Side-chain choices for a nanobody against a DUF507 protein

An arginine stood out on a helix of the target, a bacterial DUF507 domain-containing protein. In the starting complex it paired with an aspartate of the nanobody binder, lay against two of the binder's hydrophobic side chains and sat close to one of its arginines. All structures and binding effects described here were computed rather than measured, and they may be mistaken.

Target sequence: MRLNSGQIEDIANRVVRGLAKRGFFDVENADETEALLRQVIAEELRVEDRLNDEVRELMREHMDRIRRADVEYHEMFKVIKARLATEREIIL

Starting nanobody: QLQLVESGGGLVQAGGSMRLSCAASRNVQFIAVGWHRQAPGKQRELVAKILGRSISYADSVKGRFTISRDNTKNTVYLQMNSLKVEDTAVYYCAADDLVKPKDYWGQGTQVTVSS

Computed backbone of the complex, before any changes:
Amino acid sequence: MRLNSGQIEDIANRVVRGLAKRGFFDVENADETEALLRQVIAEELRVEDRLNDEVRELMREHMDRIRRADVEYHEMFKVIKARLATEREIIL
Amino acid sequence: QLQLVESGGGLVQAGGSMRLSCAASRNVQFIAVGWHRQAPGKQRELVAKILGRSISYADSVKGRFTISRDNTKNTVYLQMNSLKVEDTAVYYCAADDLVKPKDYWGQGTQVTVSS
Repeated sequence: MRLNSGQIEDIANRVVRGLAKRGFFDVENADETEALLRQVIAEELRVEDRLNDEVRELMREHMDRIRRADVEYHEMFKVIKARLATEREIIL
Repeated sequence: QLQLVESGGGLVQAGGSMRLSCAASRNVQFIAVGWHRQAPGKQRELVAKILGRSISYADSVKGRFTISRDNTKNTVYLQMNSLKVEDTAVYYCAADDLVKPKDYWGQGTQVTVSS
């Protein structure tokens, strides 16, 4: 995951407090809102990890094709990943 | 289903040039596409392949043939320069979906190089 839990917590805190300070956001439940934002950020970052795992599984299912040169293997991984991200509207 | 339609073949004099086109029914940027050829009495051979940014050629055509892809037209091209009589064959476009374990083939286009 590209960010650790401490970095996610800091981002969520700064966003919630910053918006409240500027008057864009009612913070009666600021702690609850911040916790929800941490969960959303963490889940979005995990989406790429799950996509990578799925691409690896698809590559494994094509064993005779993955015995080609490493350059073809790595390019195949990137192409399949880009295809799936595009079909699922995942921003990478 | 992926459909492939070749075009651009015909008769050309040795030393001449010709461009083949392979129009695909789906996005060519996400599949592996290759040109194969089969001369009379010979086995079908891979001529050129493109996968993402990776391109490869058979030794017999390196420096003379160029494969390229136009993602907006869903088309793969084979530019053939310095043609030789030995290049005479039926040229087939083929594709590998990469996700499904199935190869797709066009009907072929005849290229004839006269001396």

Residues are numbered sequentially along each chain, without an antibody numbering scheme, which makes that target arginine Arg83. Each step made replacements in the binder's parent sequence, meaning the best design up to that point.

In step 1, p.Phe30Tyr with p.Lys102Pro was predicted to be unfavorable for binding. Phe30, in the binder loop CDR1, had rested against target Ala82, Arg83 and Thr86, while Lys102 in CDR3 had no steady contact. The variant could not be placed reliably on the target. Tyrosine adds a hydroxyl and proline restricts the backbone, but their effects could not be separated here.

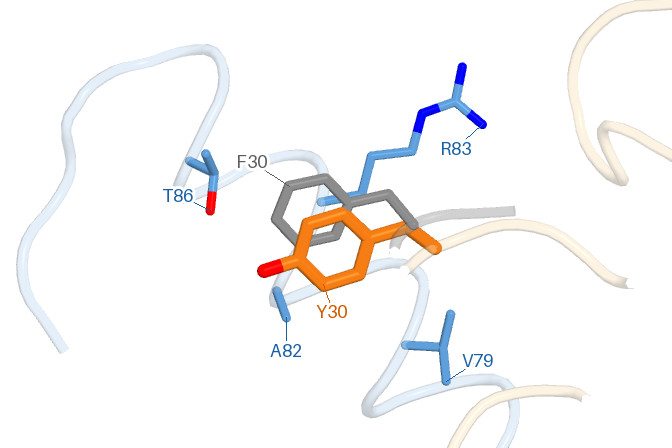
The replacement p.Phe30Tyr, with the old side chain in gray, the new one in orange, and target Val79, Ala82, Arg83 and Thr86 in blue. Throughout, dashed lines are the polar contacts of just the one model drawn; the text follows the consensus of the predictions, so the two can differ.

In step 2, p.Phe30Asn and p.Asp96Ser were expected to lower affinity for the target. Asp96, in CDR3, had formed a salt bridge with target Arg65. No dependable structure emerged, but serine lacks the charge for that bridge and asparagine lacks phenylalanine's broad hydrophobic face, so either could have contributed.

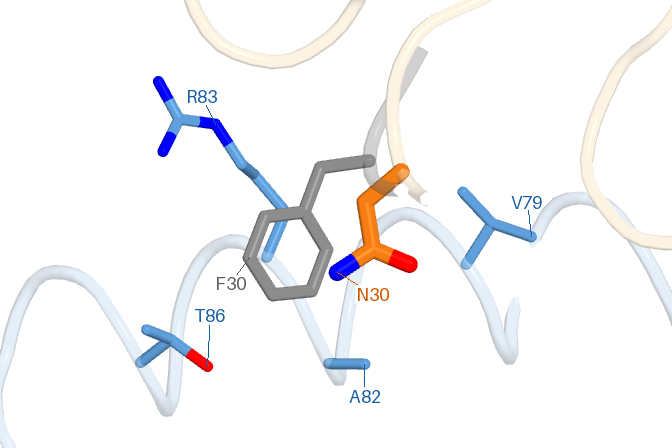
The replacement p.Phe30Asn beside target Val79, Ala82, Arg83 and Thr86.

After p.Asp96Arg and p.Leu98Asn in step 3, the binder showed a predicted loss in affinity relative to the parent sequence. Leu98, in CDR3, had covered target Val79 and Ile80 and made a backbone hydrogen bond to target His62. The new contacts were uncertain. Plausibly, a polar amide suited that hydrophobic patch poorly, or the new arginine was repelled by target Arg65.

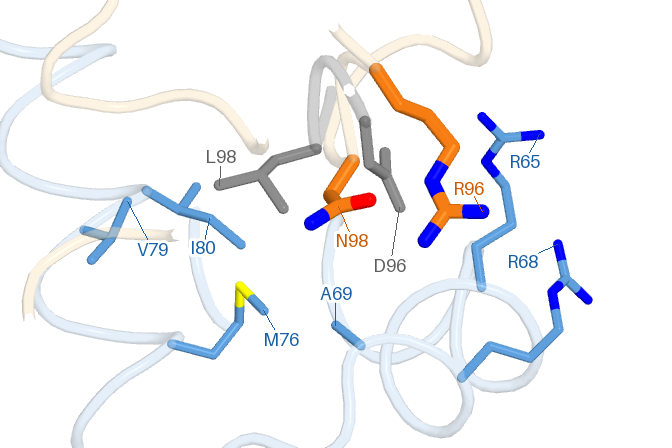
The replacements p.Leu98Asn and p.Asp96Arg among target Arg65, Arg68, Met76, Val79 and Ile80.

Step 4 compared p.Phe30Glu plus p.Val99Trp with the parent sequence, and modelled binding was weaker. Binder Phe30 and the CDR3 residue Val99 had both leaned on target Arg83. Although glutamate could in principle pair with arginine, no convincing arrangement was found. The lost ring or the bulk of tryptophan may have been responsible.

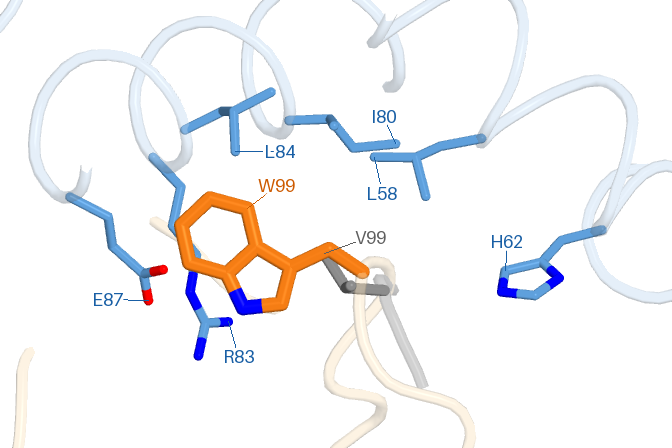
The replacement p.Val99Trp near target Leu58, His62, Ile80, Arg83 and Leu84.

In step 5, p.Phe30Met alone was computed to be unfavorable for binding. The variant's position on the target was unresolved. Since methionine is hydrophobic but flexible, the result suggested that the surface around target Ala82 and Arg83 preferred a flat, rigid ring.

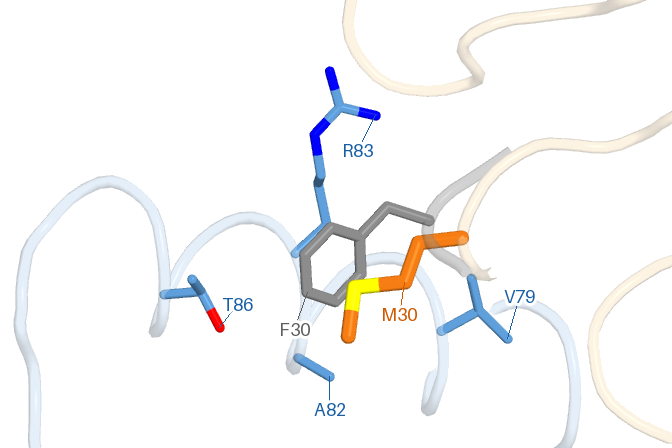
The replacement p.Phe30Met beside target Val79, Ala82, Arg83 and Thr86.

In step 6, p.Phe30Pro and p.Leu98Asn were expected to reduce affinity. Together they removed two hydrophobic side chains from the target helix bearing Val79 and Arg83, and proline may also have distorted CDR1. There was no reliable complex in which to check either idea, and the starting design remained the parent sequence.

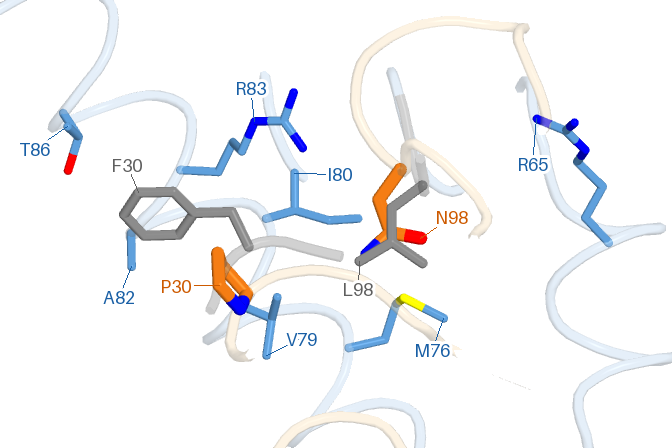
The replacements p.Leu98Asn and p.Phe30Pro with target Met76, Val79, Ile80, Ala82 and Arg83.

After p.Arg53Glu and p.Val99Ile in step 7, the binder showed a predicted gain in affinity. Arg53, in CDR2, had sat near the like charge of target Lys78. Glutamate removed that pairing and kept the backbone hydrogen bond to target Glu75, though it now shared that neighbor's negative charge. Ile99, one carbon larger than valine, still touched target Arg83, reached Ile80 and made a backbone hydrogen bond to His62. Fuller packing, charge relief or both may have helped, and both replacements were carried forward.

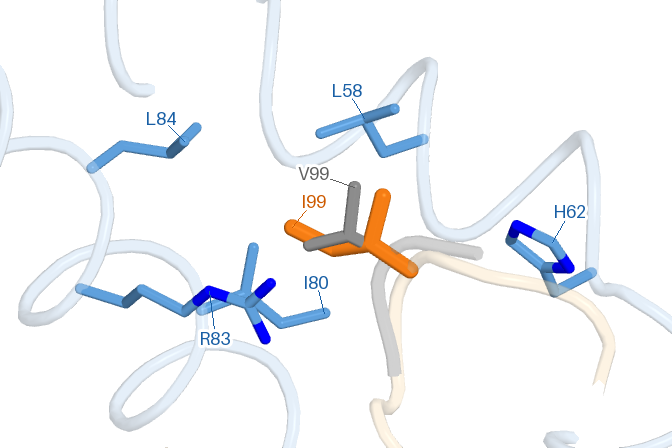
The replacement p.Val99Ile among target Leu58, His62, Ile80, Arg83 and Leu84.

Step 8 set p.Glu53Arg with p.Asp96Trp against the new parent sequence, and predicted binding was weaker. The pair restored a positive charge at the position near target Lys78 and exchanged the partner of target Arg65 for a very bulky ring. Either might have been costly, but the modelled geometry was too uncertain to tell.

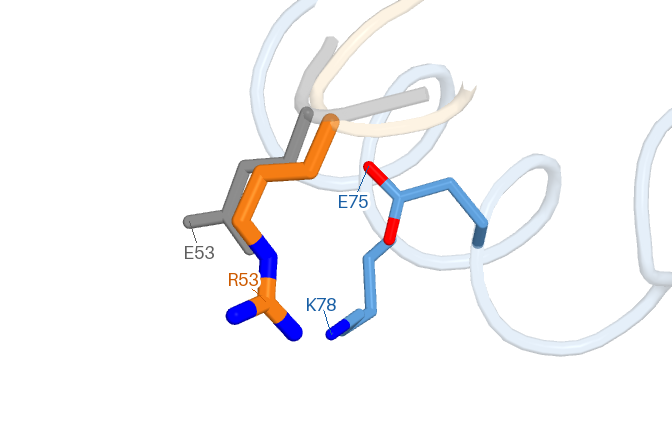
The replacement p.Glu53Arg near target Glu75 and Lys78.

In step 9, p.Asp96Leu was predicted to be favorable for binding. The salt bridge to target Arg65 gave way to packing against Arg65 and Met76. Arginine has a hydrocarbon stem beneath its charged tip, and covering such surface may have been worth more than an ion pair that competes with water. Elsewhere, binder Lys49 switched its salt bridge from target Glu72 to Asp70, Phe30 traded target Thr86 for Val79, and binder Arg26 no longer sat close to target Arg83. Leu96 joined the parent sequence.

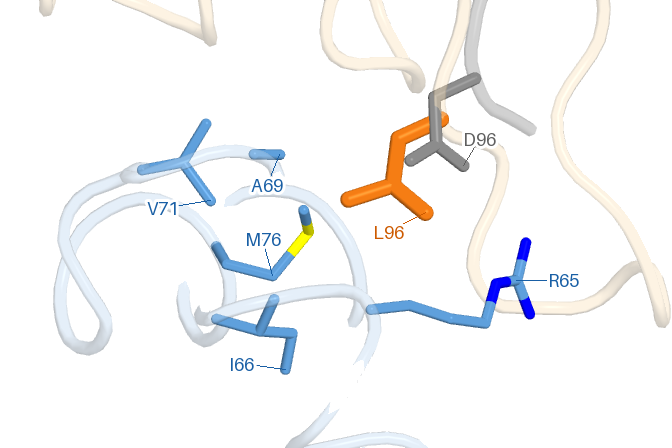
The replacement p.Asp96Leu among target Arg65, Ile66, Ala69, Val71 and Met76.

In step 10, p.Ile31Asp was expected to lower affinity. Ile31, in CDR1, had only grazed target Val79 and Arg83, and aspartate made no lasting contact. Binder Glu53 gained a salt bridge to target Lys78, but Leu51 and Leu96 lost target Met76, and Leu98 lost target Met59. The isoleucine may therefore have mattered by supporting the surrounding loops.

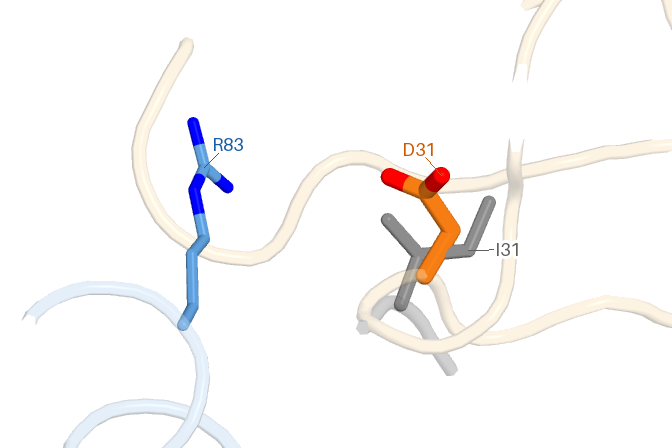
The replacement p.Ile31Asp near target Arg83.

After p.Phe30Tyr and p.Ala32Leu in step 11, the binder showed a computed gain in affinity over the parent sequence. Tyr30 kept the ring's contacts with target Val79, Ala82 and Arg83 and added a hydrogen bond to Thr86. Also in CDR1, Ala32 had scarcely reached target Val71 and Met76, whereas the longer leucine settled against Ala69. Binder Glu53 gained a salt bridge to target Lys78, and Leu96 exchanged target Met76 for Arg68. Both replacements were kept. Tyrosine's fit here suggested that the proline, or the different background, explained step 1.

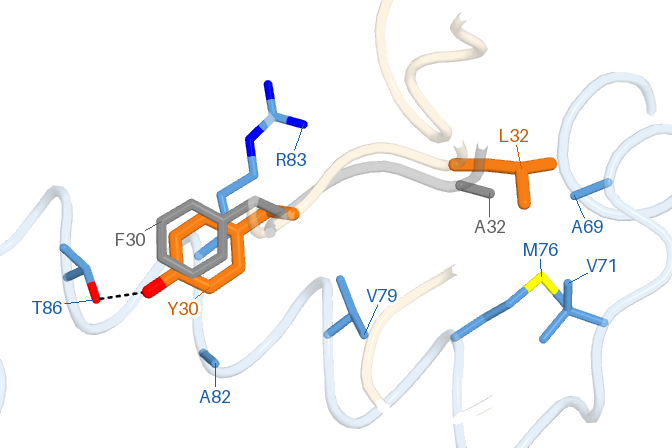
The replacements p.Phe30Tyr and p.Ala32Leu with target Ala69, Val71, Val79, Ala82, Arg83 and Thr86.

In step 12, p.Leu32Ile with p.Leu96Ile gave far weaker predicted binding than the parent sequence. Ile32 still met target Ala69, but Ile96 only brushed Arg65, where leucine had lain against both Arg65 and Arg68. Binder Leu98 also lost target Ile66, and binder Asp103 lost its salt bridge to target Arg68. Isoleucine branches closer to the backbone than leucine, and the contacts pointed to a poor fit at position 96, although neither replacement was tested alone.

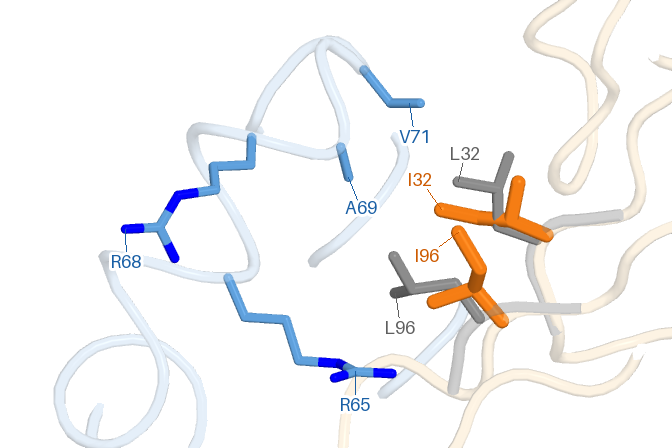
The replacements p.Leu96Ile and p.Leu32Ile beside target Arg65, Arg68, Ala69 and Val71.

In step 13, p.Tyr30Phe with p.Glu53Gly was predicted to be roughly neutral for binding. Phenylalanine touched target Thr86 instead of hydrogen bonding to it and kept the other ring contacts. Glycine retained the backbone bond to target Glu75 while shedding both the attraction to Lys78 and the repulsion from Glu75, which may have cancelled. Neither the hydroxyl nor the acid seemed essential, and the parent sequence stayed unchanged.

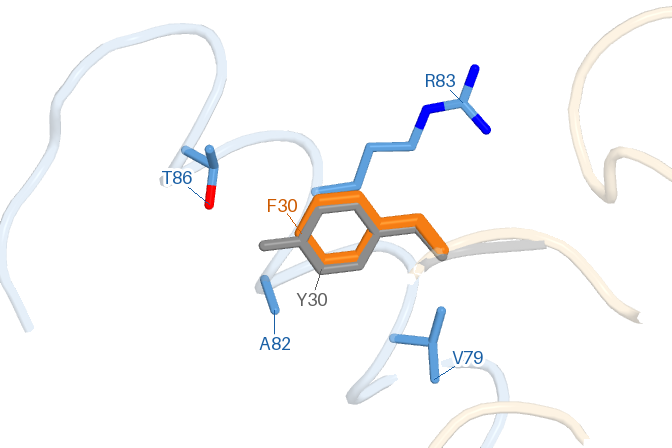
The replacement p.Tyr30Phe beside target Val79, Ala82, Arg83 and Thr86.

In step 14, p.Tyr30Gln and p.Glu53Lys were expected to lower affinity sharply. No trustworthy placement was obtained. Glutamine can hydrogen bond but cannot reproduce a ring's packing, and lysine would bring a like charge toward target Lys78, so both were plausible causes.

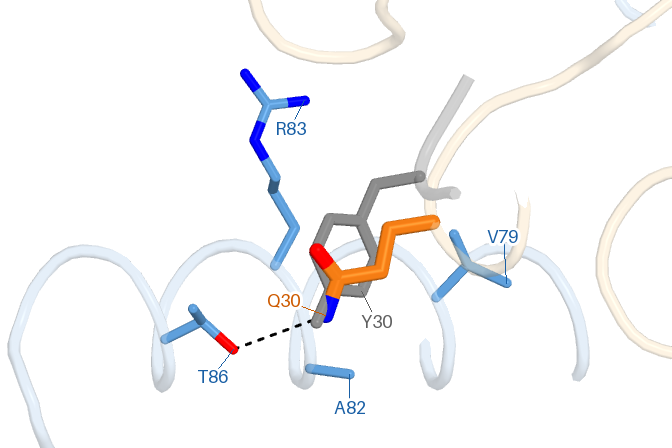
The replacement p.Tyr30Gln beside target Val79, Ala82, Arg83 and Thr86.

After p.Lys49Arg and p.Ile99Val in step 15, the binder showed a large predicted loss in affinity. In CDR2, Arg49 kept lysine's hydrogen bonds to the backbone of target Ala69 and Asp70 and touched Val71, but lost the salt bridge to Asp70. Ile99 had contacted target Leu58, His62, Ile80 and Arg83, whereas valine met only Arg83 and Leu84. Binder residues 96 to 98 also lost contacts. Two conservative replacements had apparently loosened a precise fit, though their shares were unknown.

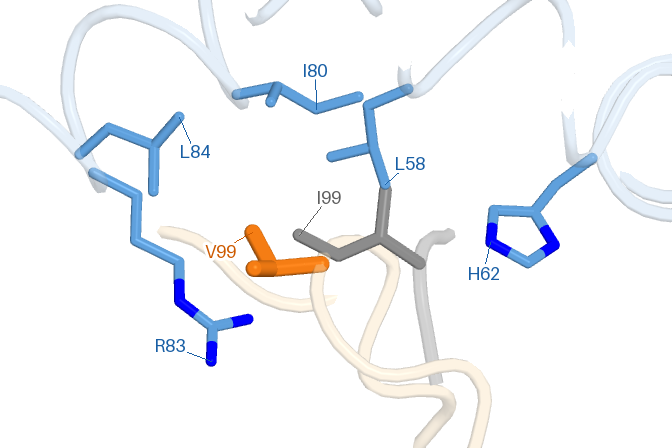
The replacement p.Ile99Val among target Leu58, His62, Ile80, Arg83 and Leu84.

Step 16 compared p.Ser54Val with the parent sequence, and computed binding was much weaker. Both side chains at this CDR2 position rested on target Glu75. However, binder Glu53 lost its backbone bond to that residue, Lys49 lost its salt bridge to target Asp70, and Leu32 moved from target Ala69 to Val71. The branched valine may have pushed the loop out of place, at a cost that new packing elsewhere did not repay.

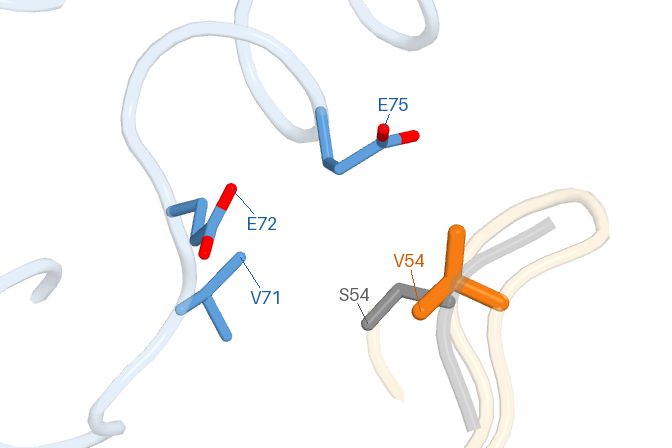
The replacement p.Ser54Val near target Val71, Glu72 and Glu75.

In step 17, p.Leu96Asn with p.Lys100Asn was modelled as unfavorable for binding. Asn96 made a hydrogen bond to target Arg65 in place of leucine's packing on Arg65 and Arg68. Asn100, also in CDR3, kept a backbone bond to target Arg65 and removed a positive charge near Arg83. Any benefit seemed to be outweighed, perhaps by the lost packing and the broken salt bridge between binder Asp103 and target Arg68.

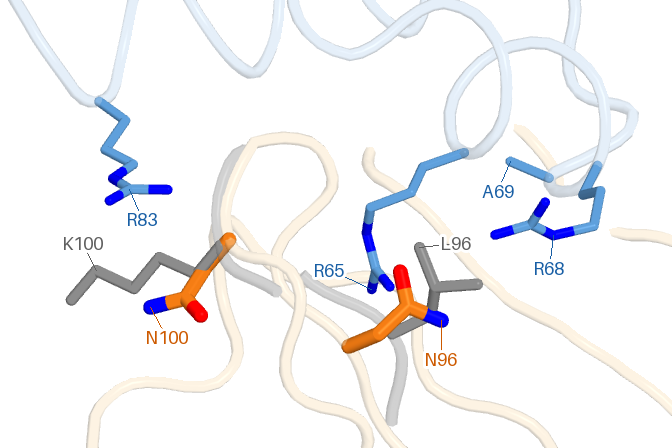
The replacements p.Leu96Asn and p.Lys100Asn with target Arg65, Arg68, Ala69 and Arg83.

In step 18, p.Tyr30Leu was expected to reduce affinity greatly. Tyrosine had spanned target Val79, Ala82 and Arg83 and bonded to Thr86, while the leucine variant found no well-defined position. As with methionine, hydrophobicity without a ring appeared insufficient.

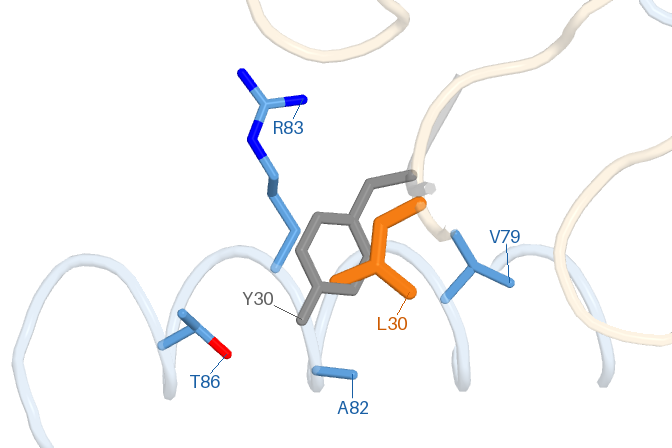
The replacement p.Tyr30Leu beside target Val79, Ala82, Arg83 and Thr86.

The best design overall came from step 11 and carried p.Phe30Tyr, p.Ala32Leu, p.Arg53Glu, p.Asp96Leu and p.Val99Ile. Its predicted binding was far better than that of the starting nanobody, and its interface was modelled with confidence.

Final sequence: QLQLVESGGGLVQAGGSMRLSCAASRNVQYILVGWHRQAPGKQRELVAKILGESISYADSVKGRFTISRDNTKNTVYLQMNSLKVEDTAVYYCAALDLIKPKDYWGQGTQVTVSS

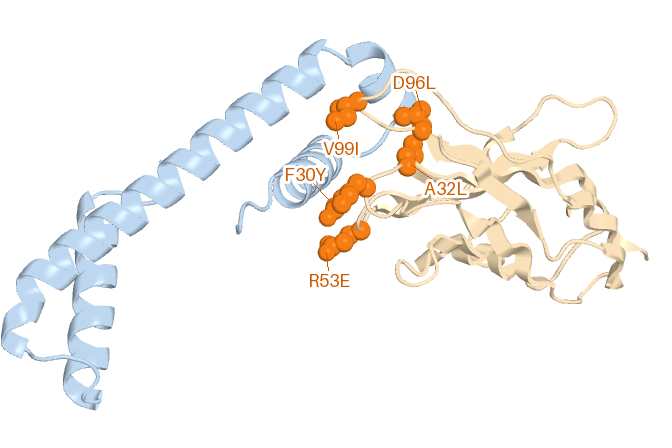
The whole final complex, with the target in pale blue, the binder in pale orange and the side chains that differ from the start as orange spheres.

Against this target, the predictions favored an aromatic ring at binder position 30, either tyrosine or phenylalanine, lying across target Val79, Ala82 and Arg83. They also favored a hydrophobic CDR3 face, with Leu96 against target Arg65 and Arg68, Leu98 on Ile66, Met76 and Ile80, and Ile99 among Leu58, His62, Ile80 and Arg83. Binder Leu32 extended the packing to target Ala69, although it, like Ile99, was never assessed alone. Around this core, binder Lys49, Asp97 and Asp103 paired with target Asp70, Arg83 and the Arg65 and Arg68 pair, respectively.

The better-ranked designs had glutamate or glycine at binder position 53 and kept the small Ser54 and the hydrophobic Ile31. Single replacements argued against methionine or leucine at 30, aspartate at 31 and valine at 54. Paired replacements cautioned less directly against a positive charge at 53, asparagine at 96 or 98, and near matches such as Arg49, Ile96 and Val99. Even beside the target's arginines, the predictions rewarded hydrophobic side chains of a closely fitting shape.